Biochemist: Which surface does this nanobody cover on its target, a DNA-binding protein from Phycisphaerae? Residues are numbered sequentially along each chain.

The target is MIEENKKPLYLGAMARCLRVPATWLRAEADAGRIPHLRAGSALLFDPEVVERIVLDRLRESSTRTKGGDE

The starting nanobody is QVQLVESGGGLVQAGGSLRLSCAASGSTSNVVAMGWYRQAPGKQRELVAAITYGGRTDYADSVKGRFTISRDNAKNTVYLQMNSLKPGDTAVYYCNLLLFRDNRFHDYWGQGTQVTVSS

Predicted starting complex, target first:
């Protein structure tokens, strides 16, 4: 397939892949918390890198113990 | 407003298989990731497997090659296929769901389902 080739996504497509608002993703990128490249006025993201960051955040926060409702 | 319904736990002999299911209902349009954690008596809760909406997966080293996480996006359901079970896999397994709402991430947890692997 194409997993070995980078297929960068623009802000909107990356946000849709993550299921987060594009405005949030832009703020994270501007703050330097999510890696990106600039191509003119646009931001480009590597989905492998960004999704790994989400998974890593889940591992780091997983020490909470209470099962829940709501 | 998210409800998680877990099923598939139970007692199984070593070498056996179980398939856990966790169905999410309610306000589920913003699900970022789902996963399975486990906690054995006297041990800390650990991540077993997670899957993002985009399909990327992560596994604890102790289960790689034996467990497979998958997701049915149409049903907002996550599955954990557990093969080649060992007594050390005995634990309460918790479904976890991460969603983004109100400019924040929110965690939801199931009540847990017991998995017991007899030797």
């Amino acid at each position: 397939m194409i997993e070995e080739n980078k297929k960068p996504l623009y802000l909107g497509a990356m946000a849709r892949c993550l299921r987060v608002p594009a405005t949030w993703l832009r703020a994270e990128a501007d703050a330097g918390r999510i890696p990106h490249l600039r191509a003119g006025s646009a931001l480009l993201f590597d989905p492998e890198v960004v999704e790994r960051i989400v998974l890593d955040r889940l591992r780091e926060s997983s020490t909470r113990t209470k099962g829940g409702d709501e | 407003q998210v409800q998680l319904v877990e099923s598939g736990g139970g007692l199984v002999q070593a070498g056996g298989s179980l398939r856990l299911s966790c169905a999410a209902s309610g306000s589920t349009s913003n699900v970022v990731a789902m996963g399975w954690y486990r906690q054995a008596p006297g041990k800390q809760r650990e991540l077993v497997a997670a899957i993002t909406y985009g399909g990327r997966t992560d596994y604890a080293d102790s289960v790689k090659g034996r467990f497979t996480i998958s997701r049915d996006n149409a049903k907002n359901t996550v599955y954990l296929q557990m093969n080649s079970l060992k007594p050390g896999d005995t634990a309460v397994y918790y479904c976890n769901l991460l969603l983004f709402r109100d400019n924040r991430f929110h965690d939801y947890w199931g009540q847990g389902t017991q998995v017991t692997v007899s030797s």

Structural biologist: It covers a patch around target Arg19 to Trp24 and a helical stretch from Glu48 to Ser62, both mixing charged and hydrophobic side chains. Every structure and outcome here is computed, and none has been confirmed by experiment.

Biochemist: What does Phe100Asp in CDR3 do?

Structural biologist: That mutant is expected to be a much weaker binder. The phenylalanine rests against target Val20, Pro21 and Trp24, and with aspartate no reliable complex emerges. A small charged group probably cannot replace a ring on that hydrophobic patch.

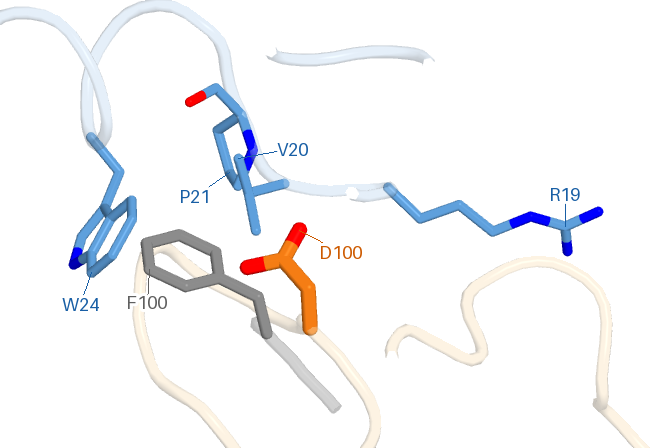
Phe100Asp, with the old side chain gray, the new one orange, and target Arg19, Val20, Pro21 and Trp24 blue. Only one of the repeated predictions is pictured each time, with dashes for its possible hydrogen bonds; the text follows the consensus of the predictions, so the two can differ.

Biochemist: And Val31Tyr/Gly54Ser?

Structural biologist: We expect a stronger binder, and it becomes the parent sequence. In CDR2, glycine only grazes target Cys17 and Glu51, whereas serine hydrogen-bonds to Glu51. In CDR1, either residue at 31 just brushes target Arg19. The new bond is a plausible cause, but neither substitution is tested alone.

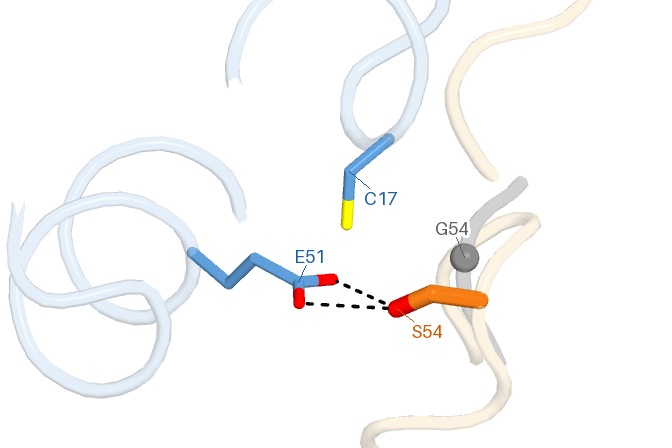
Gly54Ser beside target Cys17 and Glu51.

Biochemist: What about Phe105Gly in CDR3?

Structural biologist: It is expected to be a weaker binder. The ring's packing on target Val20 and Trp24 disappears, the nanobody shifts, and its Ser29 loses a backbone hydrogen bond to target Arg19. New contacts, including one from the glycine backbone to target Ser61, apparently cannot compensate.

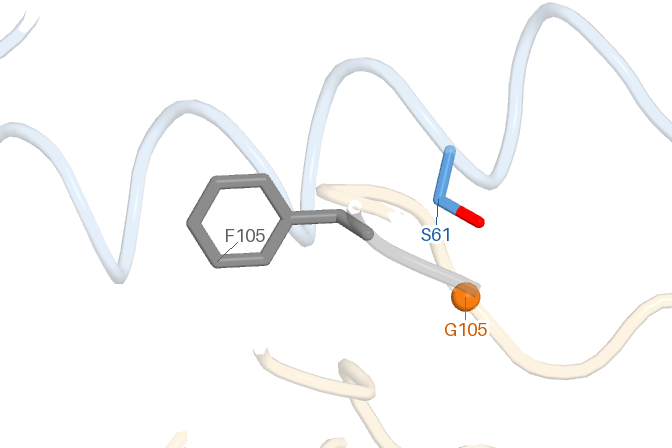
Phe105Gly near target Ser61, with the old binder laid onto the new pose.

Biochemist: How does Ala50His in CDR2 fare?

Structural biologist: A weaker binder is expected. Alanine lightly touches target Leu55 and Leu58, and the mutant cannot be placed with confidence. Histidine may be too large or polar beside those leucines.

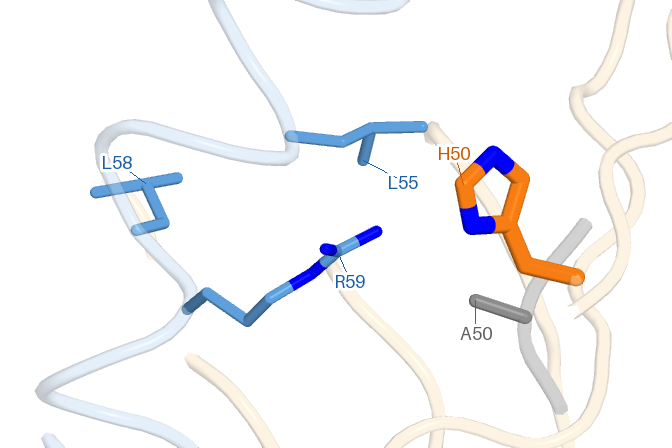
Ala50His with target Leu55, Leu58 and Arg59.

Biochemist: And Thr52Glu, in the same loop?

Structural biologist: This is expected to be a far weaker binder. Threonine hydrogen-bonds to target Glu51 and lies against Leu55. The mutant has no dependable binding mode, perhaps because it brings a longer, negative side chain up to Glu51.

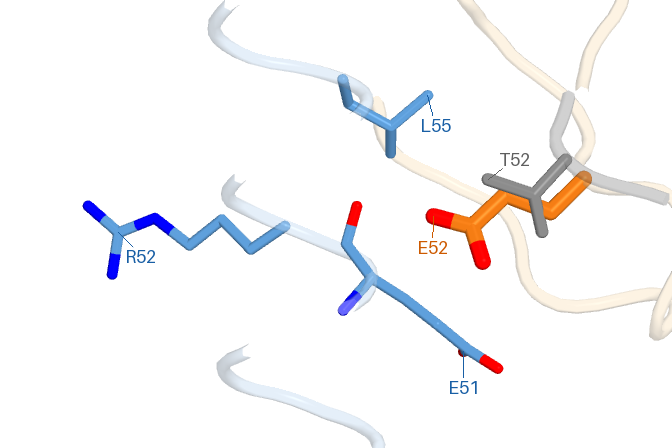
Thr52Glu with target Glu51, Arg52 and Leu55.

Biochemist: What happens with Phe100Leu/Arg104Lys in CDR3?

Structural biologist: We expect a weaker binder, with no clear placement on the target. Binder Arg104 has no consistent contact, so I suspect leucine covers target Pro21 and Trp24 less well than the ring does, though the pairing leaves that unproven.

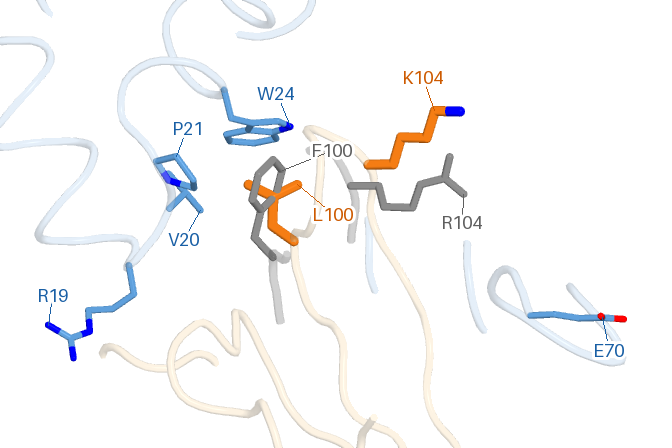
Phe100Leu/Arg104Lys with target Arg19, Val20, Pro21, Trp24 and Glu70.

Biochemist: And Asp107Leu, further along CDR3?

Structural biologist: It is expected to be a stronger binder and is carried forward. Aspartate hardly reaches target Ser61, while leucine packs against it, suggesting that a nonpolar group fits better. In the framework, Tyr37 trades a hydrogen bond to the target's Leu58 backbone for packing on its Arg59 and Thr63, and Gln44 meets target Thr65.

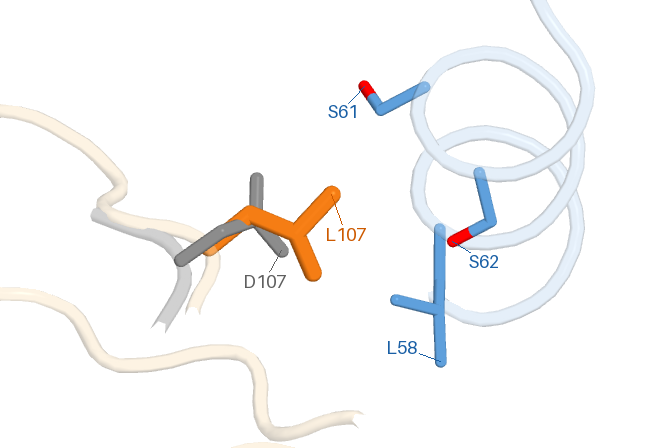
Asp107Leu beside target Leu58, Ser61 and Ser62.

Biochemist: What of Ala33Tyr/Ile51Ala, spanning CDR1 and CDR2?

Structural biologist: A much weaker binder is expected, without a convincing complex. Binder Ala33 and Ile51 only skim target Leu58 and Leu55, respectively. Tyrosine might crowd the interface, or losing isoleucine might loosen the nanobody's fold; the effects cannot be separated.

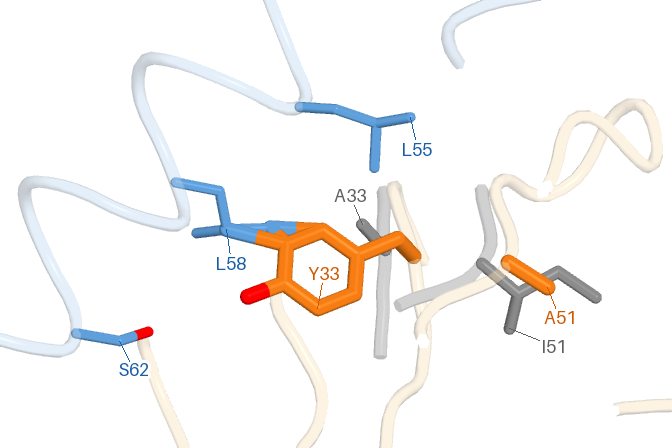
Ala33Tyr/Ile51Ala with target Leu55, Leu58 and Ser62.

Biochemist: What does Ser54Val do?

Structural biologist: That mutant is expected to be a far weaker binder, and its position on the target is uncertain. Valine lacks the hydroxyl that bonds to target Glu51. Since glycine also lacks it yet supports a complex, valine's branched bulk probably matters too.

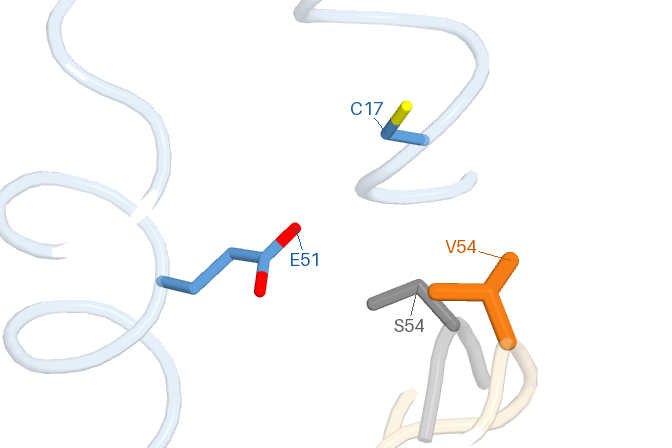
Ser54Val beside target Cys17 and Glu51.

Biochemist: And Met34Arg in CDR1?

Structural biologist: We expect a much stronger binder, and this becomes the parent sequence. Both side chains scarcely touch target Leu58, so direct contacts don't explain it. Binder Asn30 and Val32 now pack on target Arg19, while the Ser29 bond to it and the Gln44 contact with target Thr65 vanish. CDR1 may settle differently.

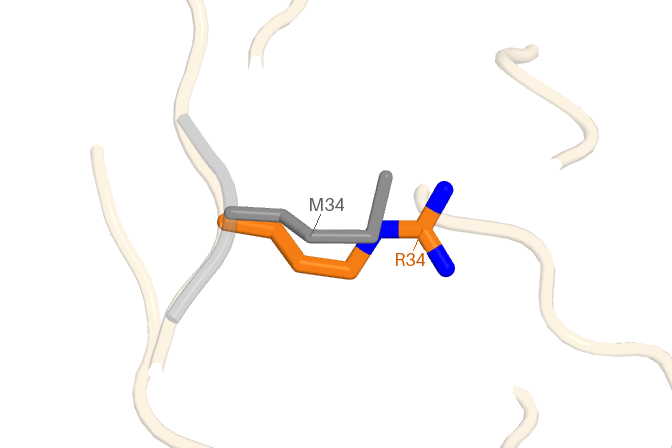
Met34Arg, with no target residue close enough to draw.

Biochemist: How about Arg34Leu/Asp58Asn?

Structural biologist: It is expected to be a much weaker binder, with no trustworthy pose. In CDR2, Asp58 forms a salt bridge with target Arg52 and rests on Leu55, though near the target's negative Asp56. Asparagine gives up that charge, but losing binder Arg34 could matter as much.

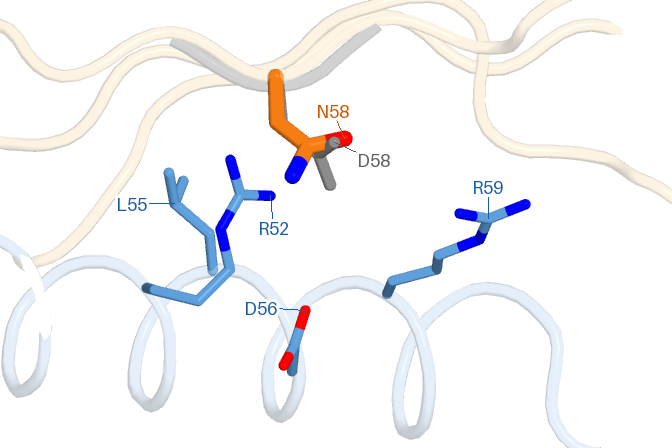
Asp58Asn with target Arg52, Leu55, Asp56 and Arg59, the mutant laid onto the earlier design's pose.

Biochemist: And Leu107Gln?

Structural biologist: A far weaker binder is expected. Glutamine hydrogen-bonds to target Ser61 instead of packing on it. Binder Tyr37 reverses its earlier trade, and Asn96 loses a hydrogen bond to target Ser62. Although binder Asp58 gains a salt bridge to target Arg59, the lost contacts seem to count for more.

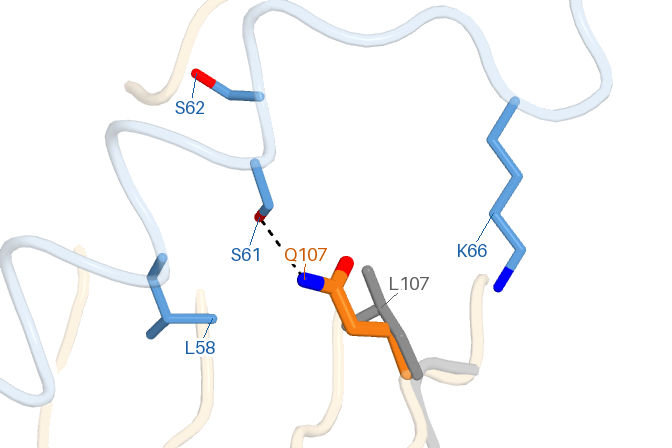
Leu107Gln with target Leu58, Ser61, Ser62 and Lys66.

Biochemist: What does Arg56Gln in CDR2 change?

Structural biologist: It is expected to be a comparable binder, so the parent sequence stays. The salt bridge to target Glu51 goes, but glutamine still packs on target Glu48 and Glu51 and hydrogen-bonds to the Glu48 backbone. The charge therefore looks dispensable.

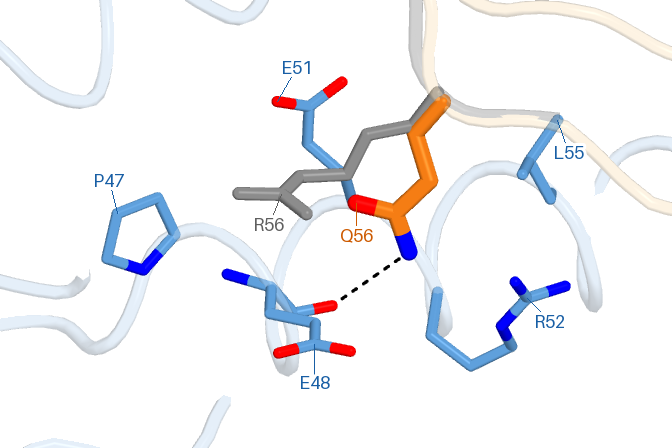
Arg56Gln with target Pro47, Glu48, Glu51, Arg52 and Leu55.

Biochemist: And Tyr53Arg, also in CDR2?

Structural biologist: We expect about as strong a binder, and tyrosine is retained. Arginine loses the hydrogen bond to target Arg19 and brings like charges together, yet still packs against it. That packing may be what counts.

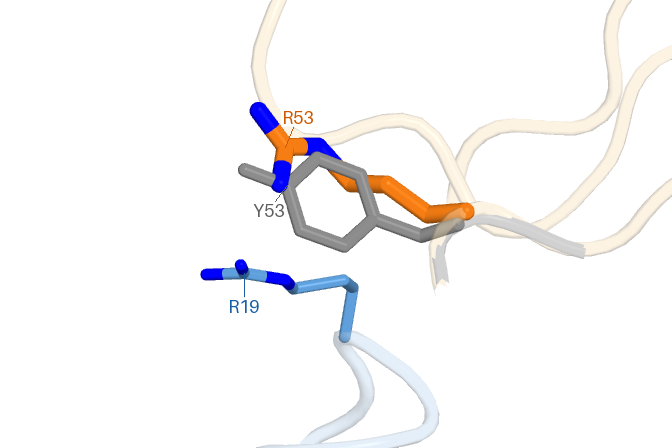
Tyr53Arg beside target Arg19.

Biochemist: What about Thr52Lys?

Structural biologist: This mutant is expected to be a much weaker binder. Lysine could in principle pair with target Glu51, yet no well-defined complex appears. With both charges disfavored, threonine's compact fit against target Glu51 and Leu55, hydrogen bond included, is probably what the site needs.

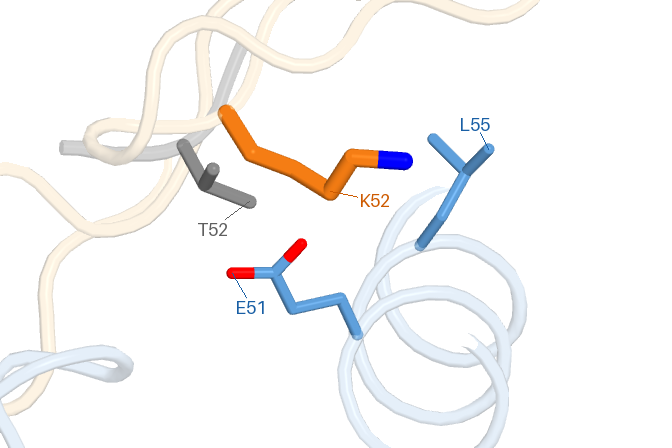
Thr52Lys beside target Glu51 and Leu55.

Biochemist: And Arg34Tyr/Arg56Lys?

Structural biologist: A far weaker binder is expected, and its placement is unresolved. Lysine keeps the positive charge facing target Glu48 and Glu51, and that position tolerates glutamine. Suspicion therefore falls on replacing binder Arg34, though no mutant isolates that substitution.

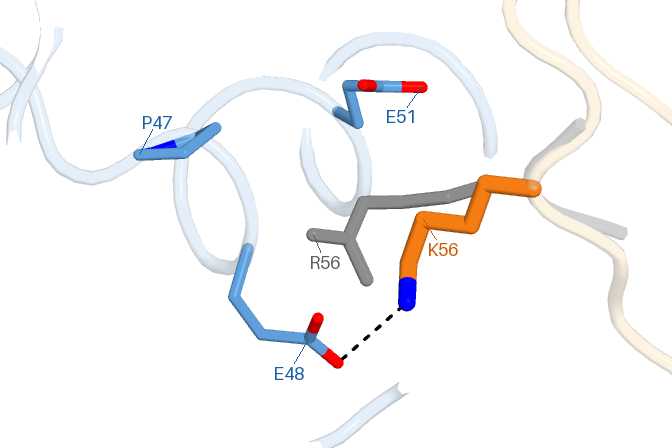
Arg56Lys with target Pro47, Glu48 and Glu51.

Biochemist: Which design comes out best?

Structural biologist: The one carrying Val31Tyr/Met34Arg/Gly54Ser/Asp107Leu. Its interface is confidently predicted, and it is expected to be a much stronger binder than the starting nanobody.

Its sequence is QVQLVESGGGLVQAGGSLRLSCAASGSTSNYVARGWYRQAPGKQRELVAAITYSGRTDYADSVKGRFTISRDNAKNTVYLQMNSLKPGDTAVYYCNLLLFRDNRFHLYWGQGTQVTVSS

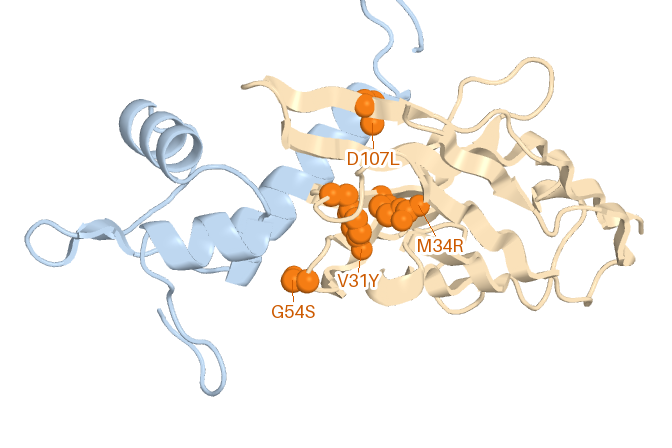
The whole final complex, with the target pale blue, the binder pale orange, and side chains differing from the start as orange spheres.

Biochemist: So what does this target want from a binder?

Structural biologist: The predictions favor aromatic rings at binder positions 100 and 105 over target Val20, Pro21 and Trp24, and small hydroxyl side chains at 52 and 54 facing target Glu51. They favor leucine at 107 against target Ser61, with framework Tyr37 packing on the same helix, and arginine at 34, probably for an indirect effect. Binder Asp58 pairs with target Arg52, though its own contribution is untested. Binder positions 53 and 56 each accept a replacement that preserves their packing. The predictions argue against stripping the CDR3 rings, placing long charged residues at 52, adding bulk at 50 or 54, and making 107 polar.